Binder mutations against a Rhodococcus anti-sigma-factor antagonist

The site on this anti-sigma-factor antagonist from Rhodococcus posed a problem of mixed chemistry. Small and aliphatic side chains and a phenylalanine offered nonpolar surface, but they lay among arginines and carboxylates. A binder had to cover the nonpolar ground while accommodating charges of both signs. All structures and binding effects here were model predictions, and experiments might show otherwise.

Target sequence: MTVPQRIAAQVDSVPSGWSARPIRSDIPAERAVGAEFSAQKIEPDLVWIDVRGEIDIRNAHALHAFTHRQLEESIRMVVDLGAVEFFGAAGLSVFDDLDERARALNVRWALLSGRPVERLLRVADEAIAAKACKTREAALAAVAPVT

Starting minibinder, 94 residues: MSERERLIRAIERALEAALAVPDEDTRYLMLSIFLLPMDRVRGEDPEYLRRDLGRVAEAHEAPRELVERARRVIDRGEGFDELLEYARRKGYLQ

Here is the predicted structure of the unmutated complex.
Amino acid sequence: MTVPQRIAAQVDSVPSGWSARPIRSDIPAERAVGAEFSAQKIEPDLVWIDVRGEIDIRNAHALHAFTHRQLEESIRMVVDLGAVEFFGAAGLSVFDDLDERARALNVRWALLSGRPVERLLRVADEAIAAKACKTREAALAAVAPVT
Amino acid sequence: MSERERLIRAIERALEAALAVPDEDTRYLMLSIFLLPMDRVRGEDPEYLRRDLGRVAEAHEAPRELVERARRVIDRGEGFDELLEYARRKGYLQ
Repeated sequence: MTVPQRIAAQVDSVPSGWSARPIRSDIPAERAVGAEFSAQKIEPDLVWIDVRGEIDIRNAHALHAFTHRQLEESIRMVVDLGAVEFFGAAGLSVFDDLDERARALNVRWALLSGRPVERLLRVADEAIAAKACKTREAALAAVAPVT
Repeated sequence: MSERERLIRAIERALEAALAVPDEDTRYLMLSIFLLPMDRVRGEDPEYLRRDLGRVAEAHEAPRELVERARRVIDRGEGFDELLEYARRKGYLQ
């Protein structure tokens, strides 16, 4: 009885009611000077924050506010900086109190670093440097559910 | 200790001094300025570093002479002591 629906997907278009692609949870993208931030719940309790563009003194405060707001909305979080083109030292302010606050809220989190961010790990707090991962797989493992 | 290792140590001390700068804007400018020479010593492409220096200069509205001295270190792989001395003389570091 249900077979025609699956086949009727002549759905070279997305099948009605069958979308296998998760819809980004309704967290609107935010734009700041030189950068854009977005977030998606890629699992019911895991938020993935995507950062694009350049992070510097003009927008670091906005990124800080965005990431800290997401901490209140989930118990697992990845801050993905892998697509960032430039990450200035002012971006270190994003990490201020982040780990302490994540611990207070019992949020497991990881930082997915790219080349621009890795330079800053030399001067970051050890607690922040310890959260840095080089691959999506490592980041996902670092925030895996405790079972 | 090799000349490269000696330079790395000098940059590390400068980064420590920059971290101690109480003014947040000046602290981040000095960190940004000194991290590029460190990358240079560790083999990063000078072309990439010149681009990043331009971004630092624009974002911080950095003084032209500070940027010029940082560029020389990126281009030549030497002159860090002069950059550091300039930064201290102008009061960017305590």

At the start, the binder's second helix ran past target Ile57, Ala89, Ala90, Arg119, Arg122 and Val123. Its first helix also reached target Val123, while its third lay against the target loops bearing Glu54, Asp56 and Phe86. Each mutant was built on, and compared with, the best design up to that point, called the incumbent.

1. Arg55Tyr ranked lower than the starting design. In the binder's third helix, Arg55 had rested against target Glu54 and Phe86 and formed a salt bridge with Glu54. Tyrosine preserved the close contacts but had no charge to pair with the carboxylate. The lost salt bridge was the likely cost, and a new hydrogen bond from binder Arg51 to the backbone of target Glu85 evidently did not repay it. Arg55 was retained.

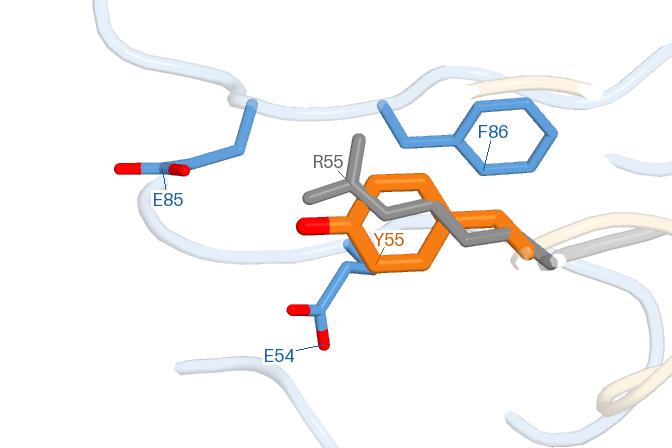
Arg55Tyr beside target Glu54, Glu85 and Phe86, with the old side chain in gray, the new one in orange and target residues in blue. Here and below, any dashes link polar atoms that lie close in one sampled model; a bond that most other predictions lack is treated as absent in the text.

2. With Tyr28Glu/Leu35Trp, predicted binding was far weaker. Both positions lay in the second helix, where Tyr28 had covered target Ala89 and Ala90, and Leu35 had met target Arg119 and Val123. The mutant could not be placed reliably on the target, so its contacts were unknown. A carboxylate over the alanines or a bulky indole in place of leucine could each have been responsible. The incumbent stood.

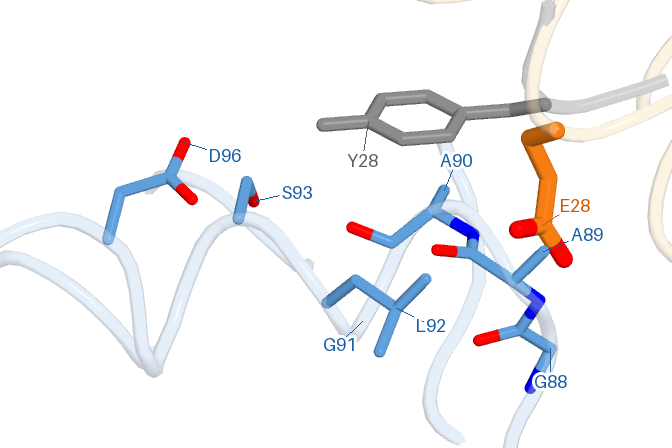
Tyr28Glu, with the mutant laid onto the earlier design's pose, near target Ala89, Ala90, Leu92, Ser93 and Asp96.

3. The calculation strongly disfavored Tyr28Met/Leu36Gly, and neither mutation was kept. Again no dependable binding arrangement emerged. Methionine was nonpolar but lacked the flat ring that had covered target Ala89 and Ala90. Binder Leu36 had only grazed target Arg119, yet a glycine there could have destabilized the second helix, so the loss could not be assigned to position 28 alone.

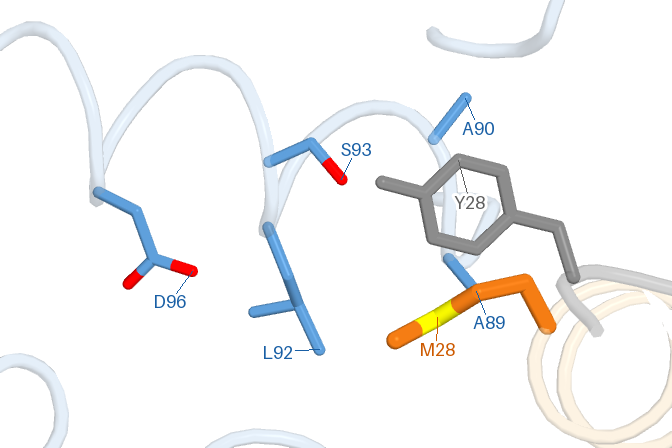
Tyr28Met with target Ala89, Ala90, Leu92, Ser93 and Asp96.

4. Asp25Arg/Glu61Gly/Val73Phe/Gln94Arg ranked far lower and was discarded. Of these binder residues, only Asp25, early in the second helix, had made a consistent contact, with target Ile57. Glu61 and Gln94 lay in loops and Val73 in the fourth helix. The mutant's placement was too uncertain to interpret. A disturbed binder fold was conceivable, but the contacts offered no explanation.

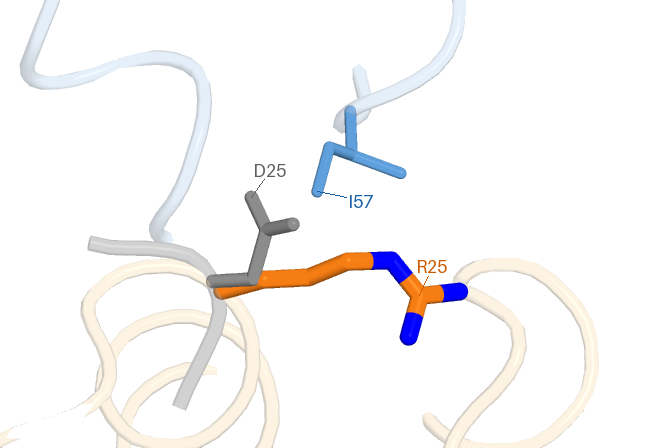
Asp25Arg near target Ile57, with the mutant superposed on the earlier design's pose.

5. Ser32Asp/Arg42Leu was expected to enhance affinity and became the incumbent. In the second helix, Asp32 kept the serine's hydrogen bond to the backbone of target Ala89 and also fitted against Gly88 and Ala89. A target helix began there, and the free amide groups at the start of a helix generally suit a carboxylate. Binder Arg42 had sat close to the like charge of target Arg122, whereas the neutral leucine merely brushed it. Either change could have helped, despite the loss of contacts from binder Leu35 to target Val123 and from binder His60 to target Ile57.

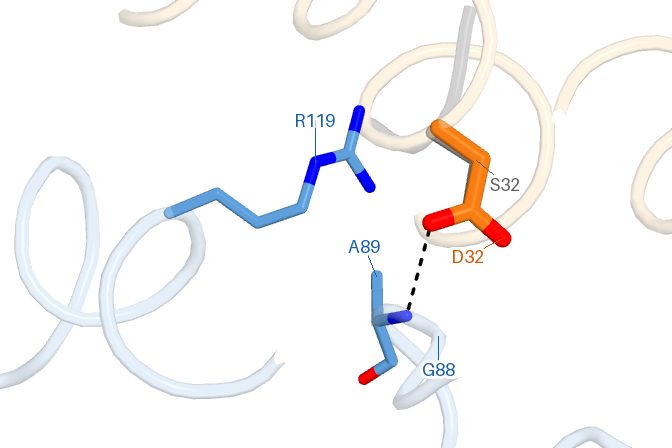
Ser32Asp with target Gly88, Ala89 and Arg119.

6. Predicted binding fell sharply for Tyr28Glu/Leu36Tyr, leaving the incumbent in place. Glu28 still lay against target Ala89 and Ala90, and Tyr36 made fuller contact with target Arg119 than leucine had. Binder Arg55, however, lost a hydrogen bond to the backbone of target Glu85. The alanines' methyl groups could not compensate a carboxylate for shedding water, which made Glu28 a plausible culprit, although the mutation at position 36 might have contributed.

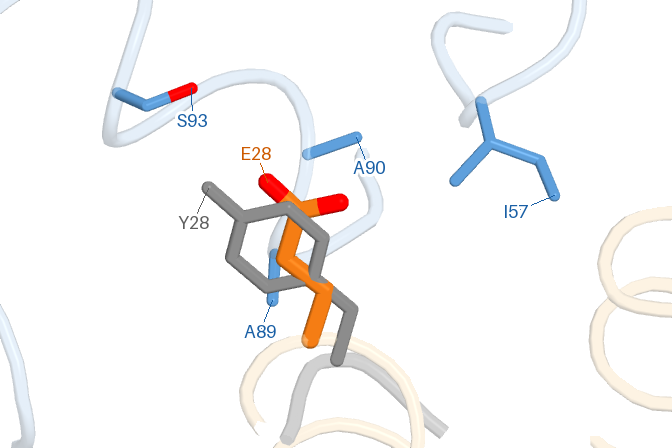
Tyr28Glu with target Ile57, Ala89, Ala90 and Ser93.

7. Leu19Arg/Tyr28Asp/Asp39Glu/Tyr48Arg was disfavored and was not carried forward. The binder adopted a different pose. Its residue 19 left target Val123 for a salt bridge with Glu54, near the like charge of target Arg58. Residue 28 left the target alanines for Phe86 and a salt bridge with Arg119. Residue 39 gave up salt bridges with target Arg119 and Arg122 to lie against Ile57, and residue 48 went from target Arg115 to a glancing contact with Ser93. The new ion pairs apparently did not make up for the original interface.

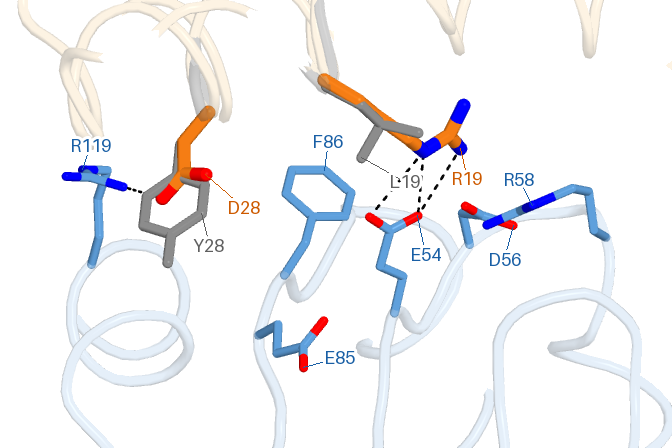
Tyr28Asp and Leu19Arg, with the old binder laid onto the new pose, among target Glu54, Asp56, Arg58, Glu85, Phe86 and Arg119.

8. Leu19Arg/Leu35Phe left predicted binding about the same, so the incumbent remained. Arg19, in the first helix, largely withdrew from target Val123. Phe35 exchanged the leucine's contacts with target Arg119 and Arg122 for the nonpolar Ala89, Leu120 and Val123. Binder Tyr28 and His60 reached target Ile57, while binder Met38 lost target Arg122. Gains and losses may have cancelled, but an aromatic ring at position 35 was tolerated in this combination.

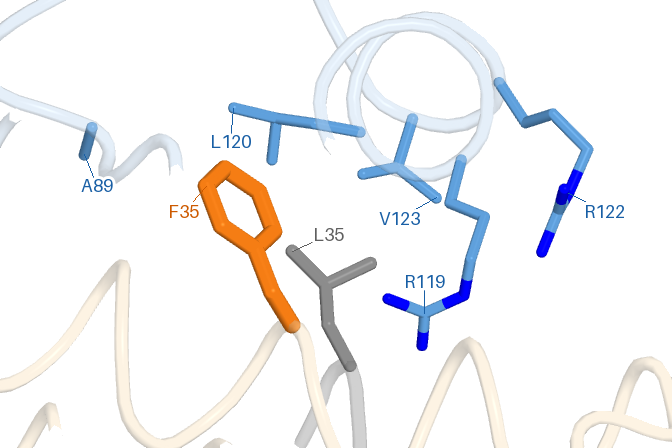
Leu35Phe with target Ala89, Arg119, Leu120, Arg122 and Val123.

9. Leu31Ile ranked higher and was adopted as the incumbent. Both isomers sat in the second helix against target Ala89, so the visible differences lay elsewhere. Binder Leu35 gained target Leu120 and binder His60 regained target Ile57, while binder Met38 lost its hold on target Arg122. Moving the side-chain branch nearer the backbone may have adjusted how the helix sat in this particular sequence, though the contact at position 31 did not itself explain the gain.

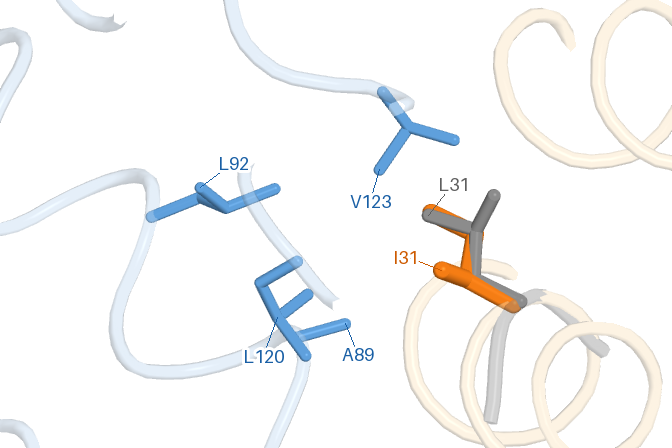
Leu31Ile with target Ala89, Leu92, Leu120 and Val123.

10. The calculation was essentially indifferent to Leu19Phe, and leucine was kept. The larger ring maintained the contact with target Val123 and extended to target Leu92, but binder Leu15, one turn away, lost Val123. The mutation seemed to redistribute nonpolar contact along the first helix with little net benefit.

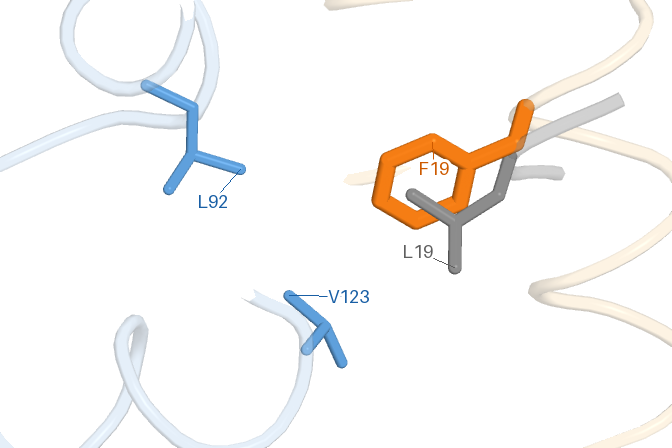
Leu19Phe with target Leu92 and Val123.

11. Pro37Ala was expected to reduce affinity and was set aside. Neither residue at this second-helix position touched the target consistently. Binder Met38 gained contact with target Arg122 and binder Ala59 with target Arg58, but binder Asp39 lost its salt bridge to target Arg122. Alanine is ordinarily the better helix former, yet in this background the proline may have shaped the helix in a way that helped position Asp39.

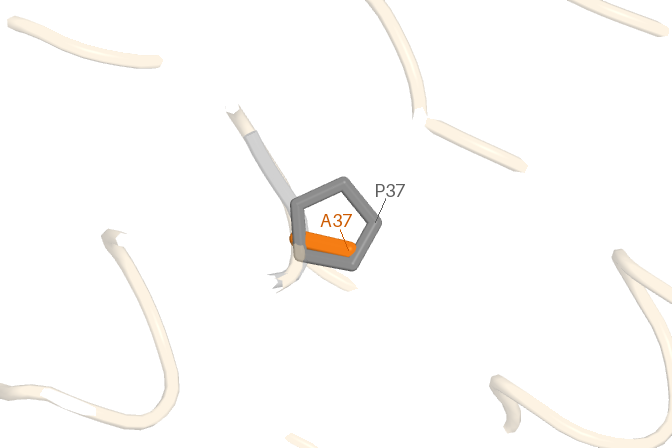
Pro37Ala, with no target residue close enough to be drawn.

12. For Leu19Phe/Tyr28Arg/Leu35Met/Asp39Gly, predicted binding was weaker, and the incumbent held. Phe19 again reached target Leu92. Arg28 reproduced the tyrosine's contacts with target Ala89 and Ala90 and its hydrogen bond to Ser93, and Met35 matched the leucine at target Arg119, Leu120 and Val123. Gly39, however, forfeited the salt bridges to target Arg119 and Arg122. Elsewhere, binder Glu44 paired with target Arg119 and binder Leu42 met target Arg122, while binder Tyr48 lost target Arg115. The missing carboxylate was the most evident liability, though it was not tested alone.

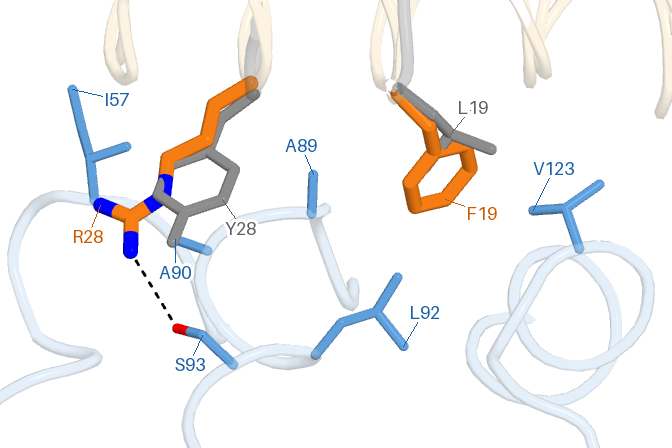
Tyr28Arg and Leu19Phe with target Ile57, Ala89, Ala90, Leu92, Ser93 and Val123.

13. Glu24Pro/Asp25Lys/Glu58Arg/Glu82Asp was favored by the calculation and replaced the incumbent. Binder positions 24 and 82 had no lasting target contact before or after, and Lys25 lay against target Ile57 as aspartate had. In the third helix, binder residue 58 traded a salt bridge with target Arg58 for one with target Glu54, while remaining near the target arginine's now like charge. Binder His60 lost target Ile57. Proline near the start of the second helix might have steadied it, but the contacts did not clearly account for the improvement.

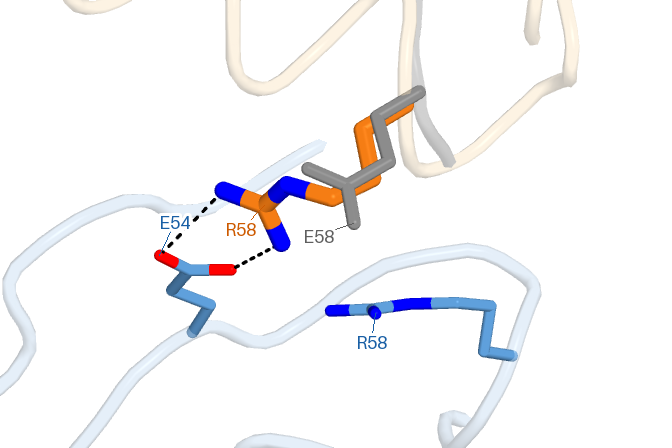
Binder Glu58Arg with target Glu54 and Arg58.

14. Ile31Leu/Pro37Ala/Arg58Glu/Asp82Glu ranked about level with the incumbent, which was retained. Leu31 still met target Ala89, binder Glu58 paired again with target Arg58, and positions 37 and 82 stayed out of contact. Binder Leu35, Ala59 and His60 gained target Arg122, Arg58 and Ile57, respectively. Leucine at 31 and alanine at 37 had each been the poorer choice in single comparisons, so their effects apparently depended on context or were offset here. Either charge seemed workable at binder position 58.

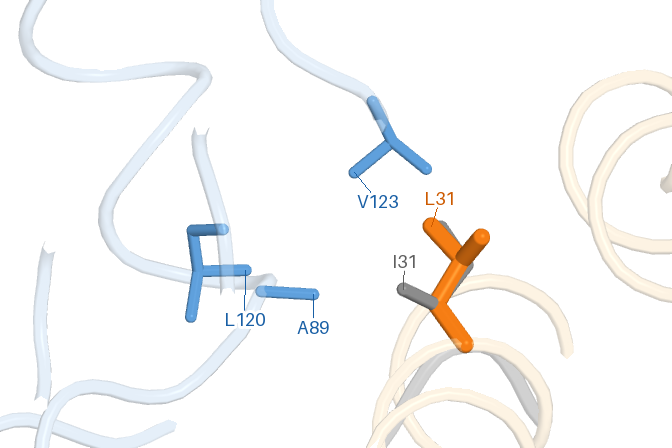
Ile31Leu with target Ala89, Leu120 and Val123.

15. Little change in affinity was predicted for Leu19Phe/Leu35Ile/Met38Leu/Asp39Glu, and it was not adopted. Phe19 added target Leu92, Ile35 lost target Leu120, and residue 38 shifted its faint contact from target Arg122 to Val123. Glu39 kept the salt bridge with target Arg122 but only rested against Arg119, which binder Leu36 no longer reached. Binder Tyr28 and His60 gained target Ile57, and binder Ala59 gained target Arg58. These similar side chains appeared to yield exchanges that roughly balanced.

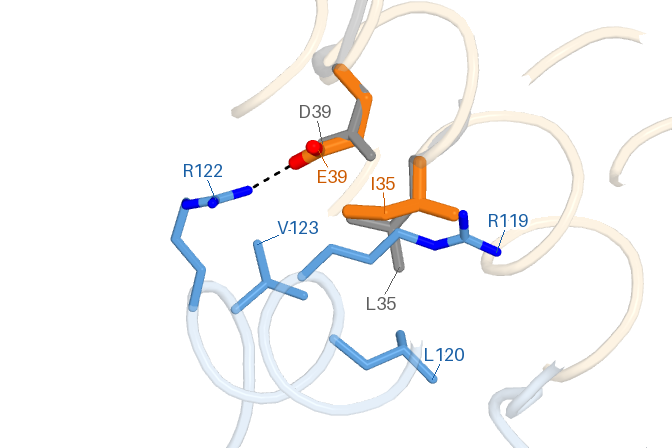
Leu35Ile and Asp39Glu with target Arg119, Leu120, Arg122 and Val123.

16. Arg9Glu/Lys25Glu made no appreciable difference to predicted binding, and the incumbent stayed. Position 9, in the first helix, remained away from the target, and Glu25 lay against target Ile57 just as lysine had. Because isoleucine offered no charged partner, this contact probably cared little about the sign of the charge.

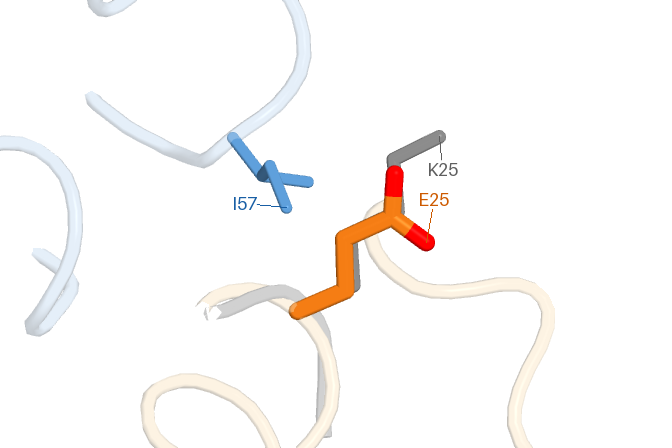
Lys25Glu beside target Ile57.

The best design overall was mutant 13, which carried Glu24Pro/Asp25Lys/Leu31Ile/Ser32Asp/Arg42Leu/Glu58Arg/Glu82Asp relative to the start. It ranked far higher than the starting design, and its interface was predicted with confidence.

Final sequence: MSERERLIRAIERALEAALAVPDPKTRYLMIDIFLLPMDRVLGEDPEYLRRDLGRVARAHEAPRELVERARRVIDRGEGFDDLLEYARRKGYLQ

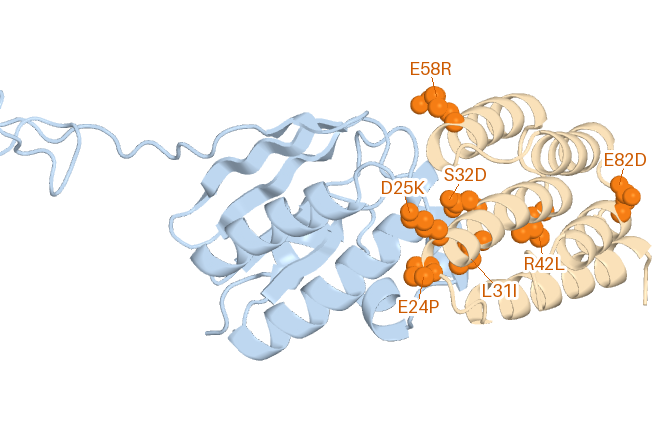
The whole final complex, with the target in pale blue, the binder in pale orange and the side chains that differ from the start as orange spheres.

Overall, the predictions favored a nonpolar center on the binder's second helix. Tyr28 covered target Ala89 and Ala90 and hydrogen-bonded to Ser93, Ile31 met target Ala89, and Leu35 lay against target Arg119, Leu120 and Val123. Binder Leu15 and Leu19 added cover for target Val123, and binder Val56 for target Phe86. Extra bulk at position 19 brought no predicted gain. Every mutant that replaced Tyr28 ranked lower, although each carried other mutations too.

Around that center, the predictions favored complementary polar groups. Binder Asp32 met the target backbone at Ala89, in a favored pairing of mutations with a neutral residue at 42. Binder carboxylates at 39, 44 and 52 faced target Arg115, Arg119 and Arg122, and binder Arg55 paired with target Glu54 and Glu85. Charge appeared more negotiable at binder positions 25 and 58. The calculations argued for avoiding an acidic residue at 28 and the loss of the positive charge at 55, and, more tentatively, for avoiding glycine within the second helix or a cation at 42 beside target Arg122.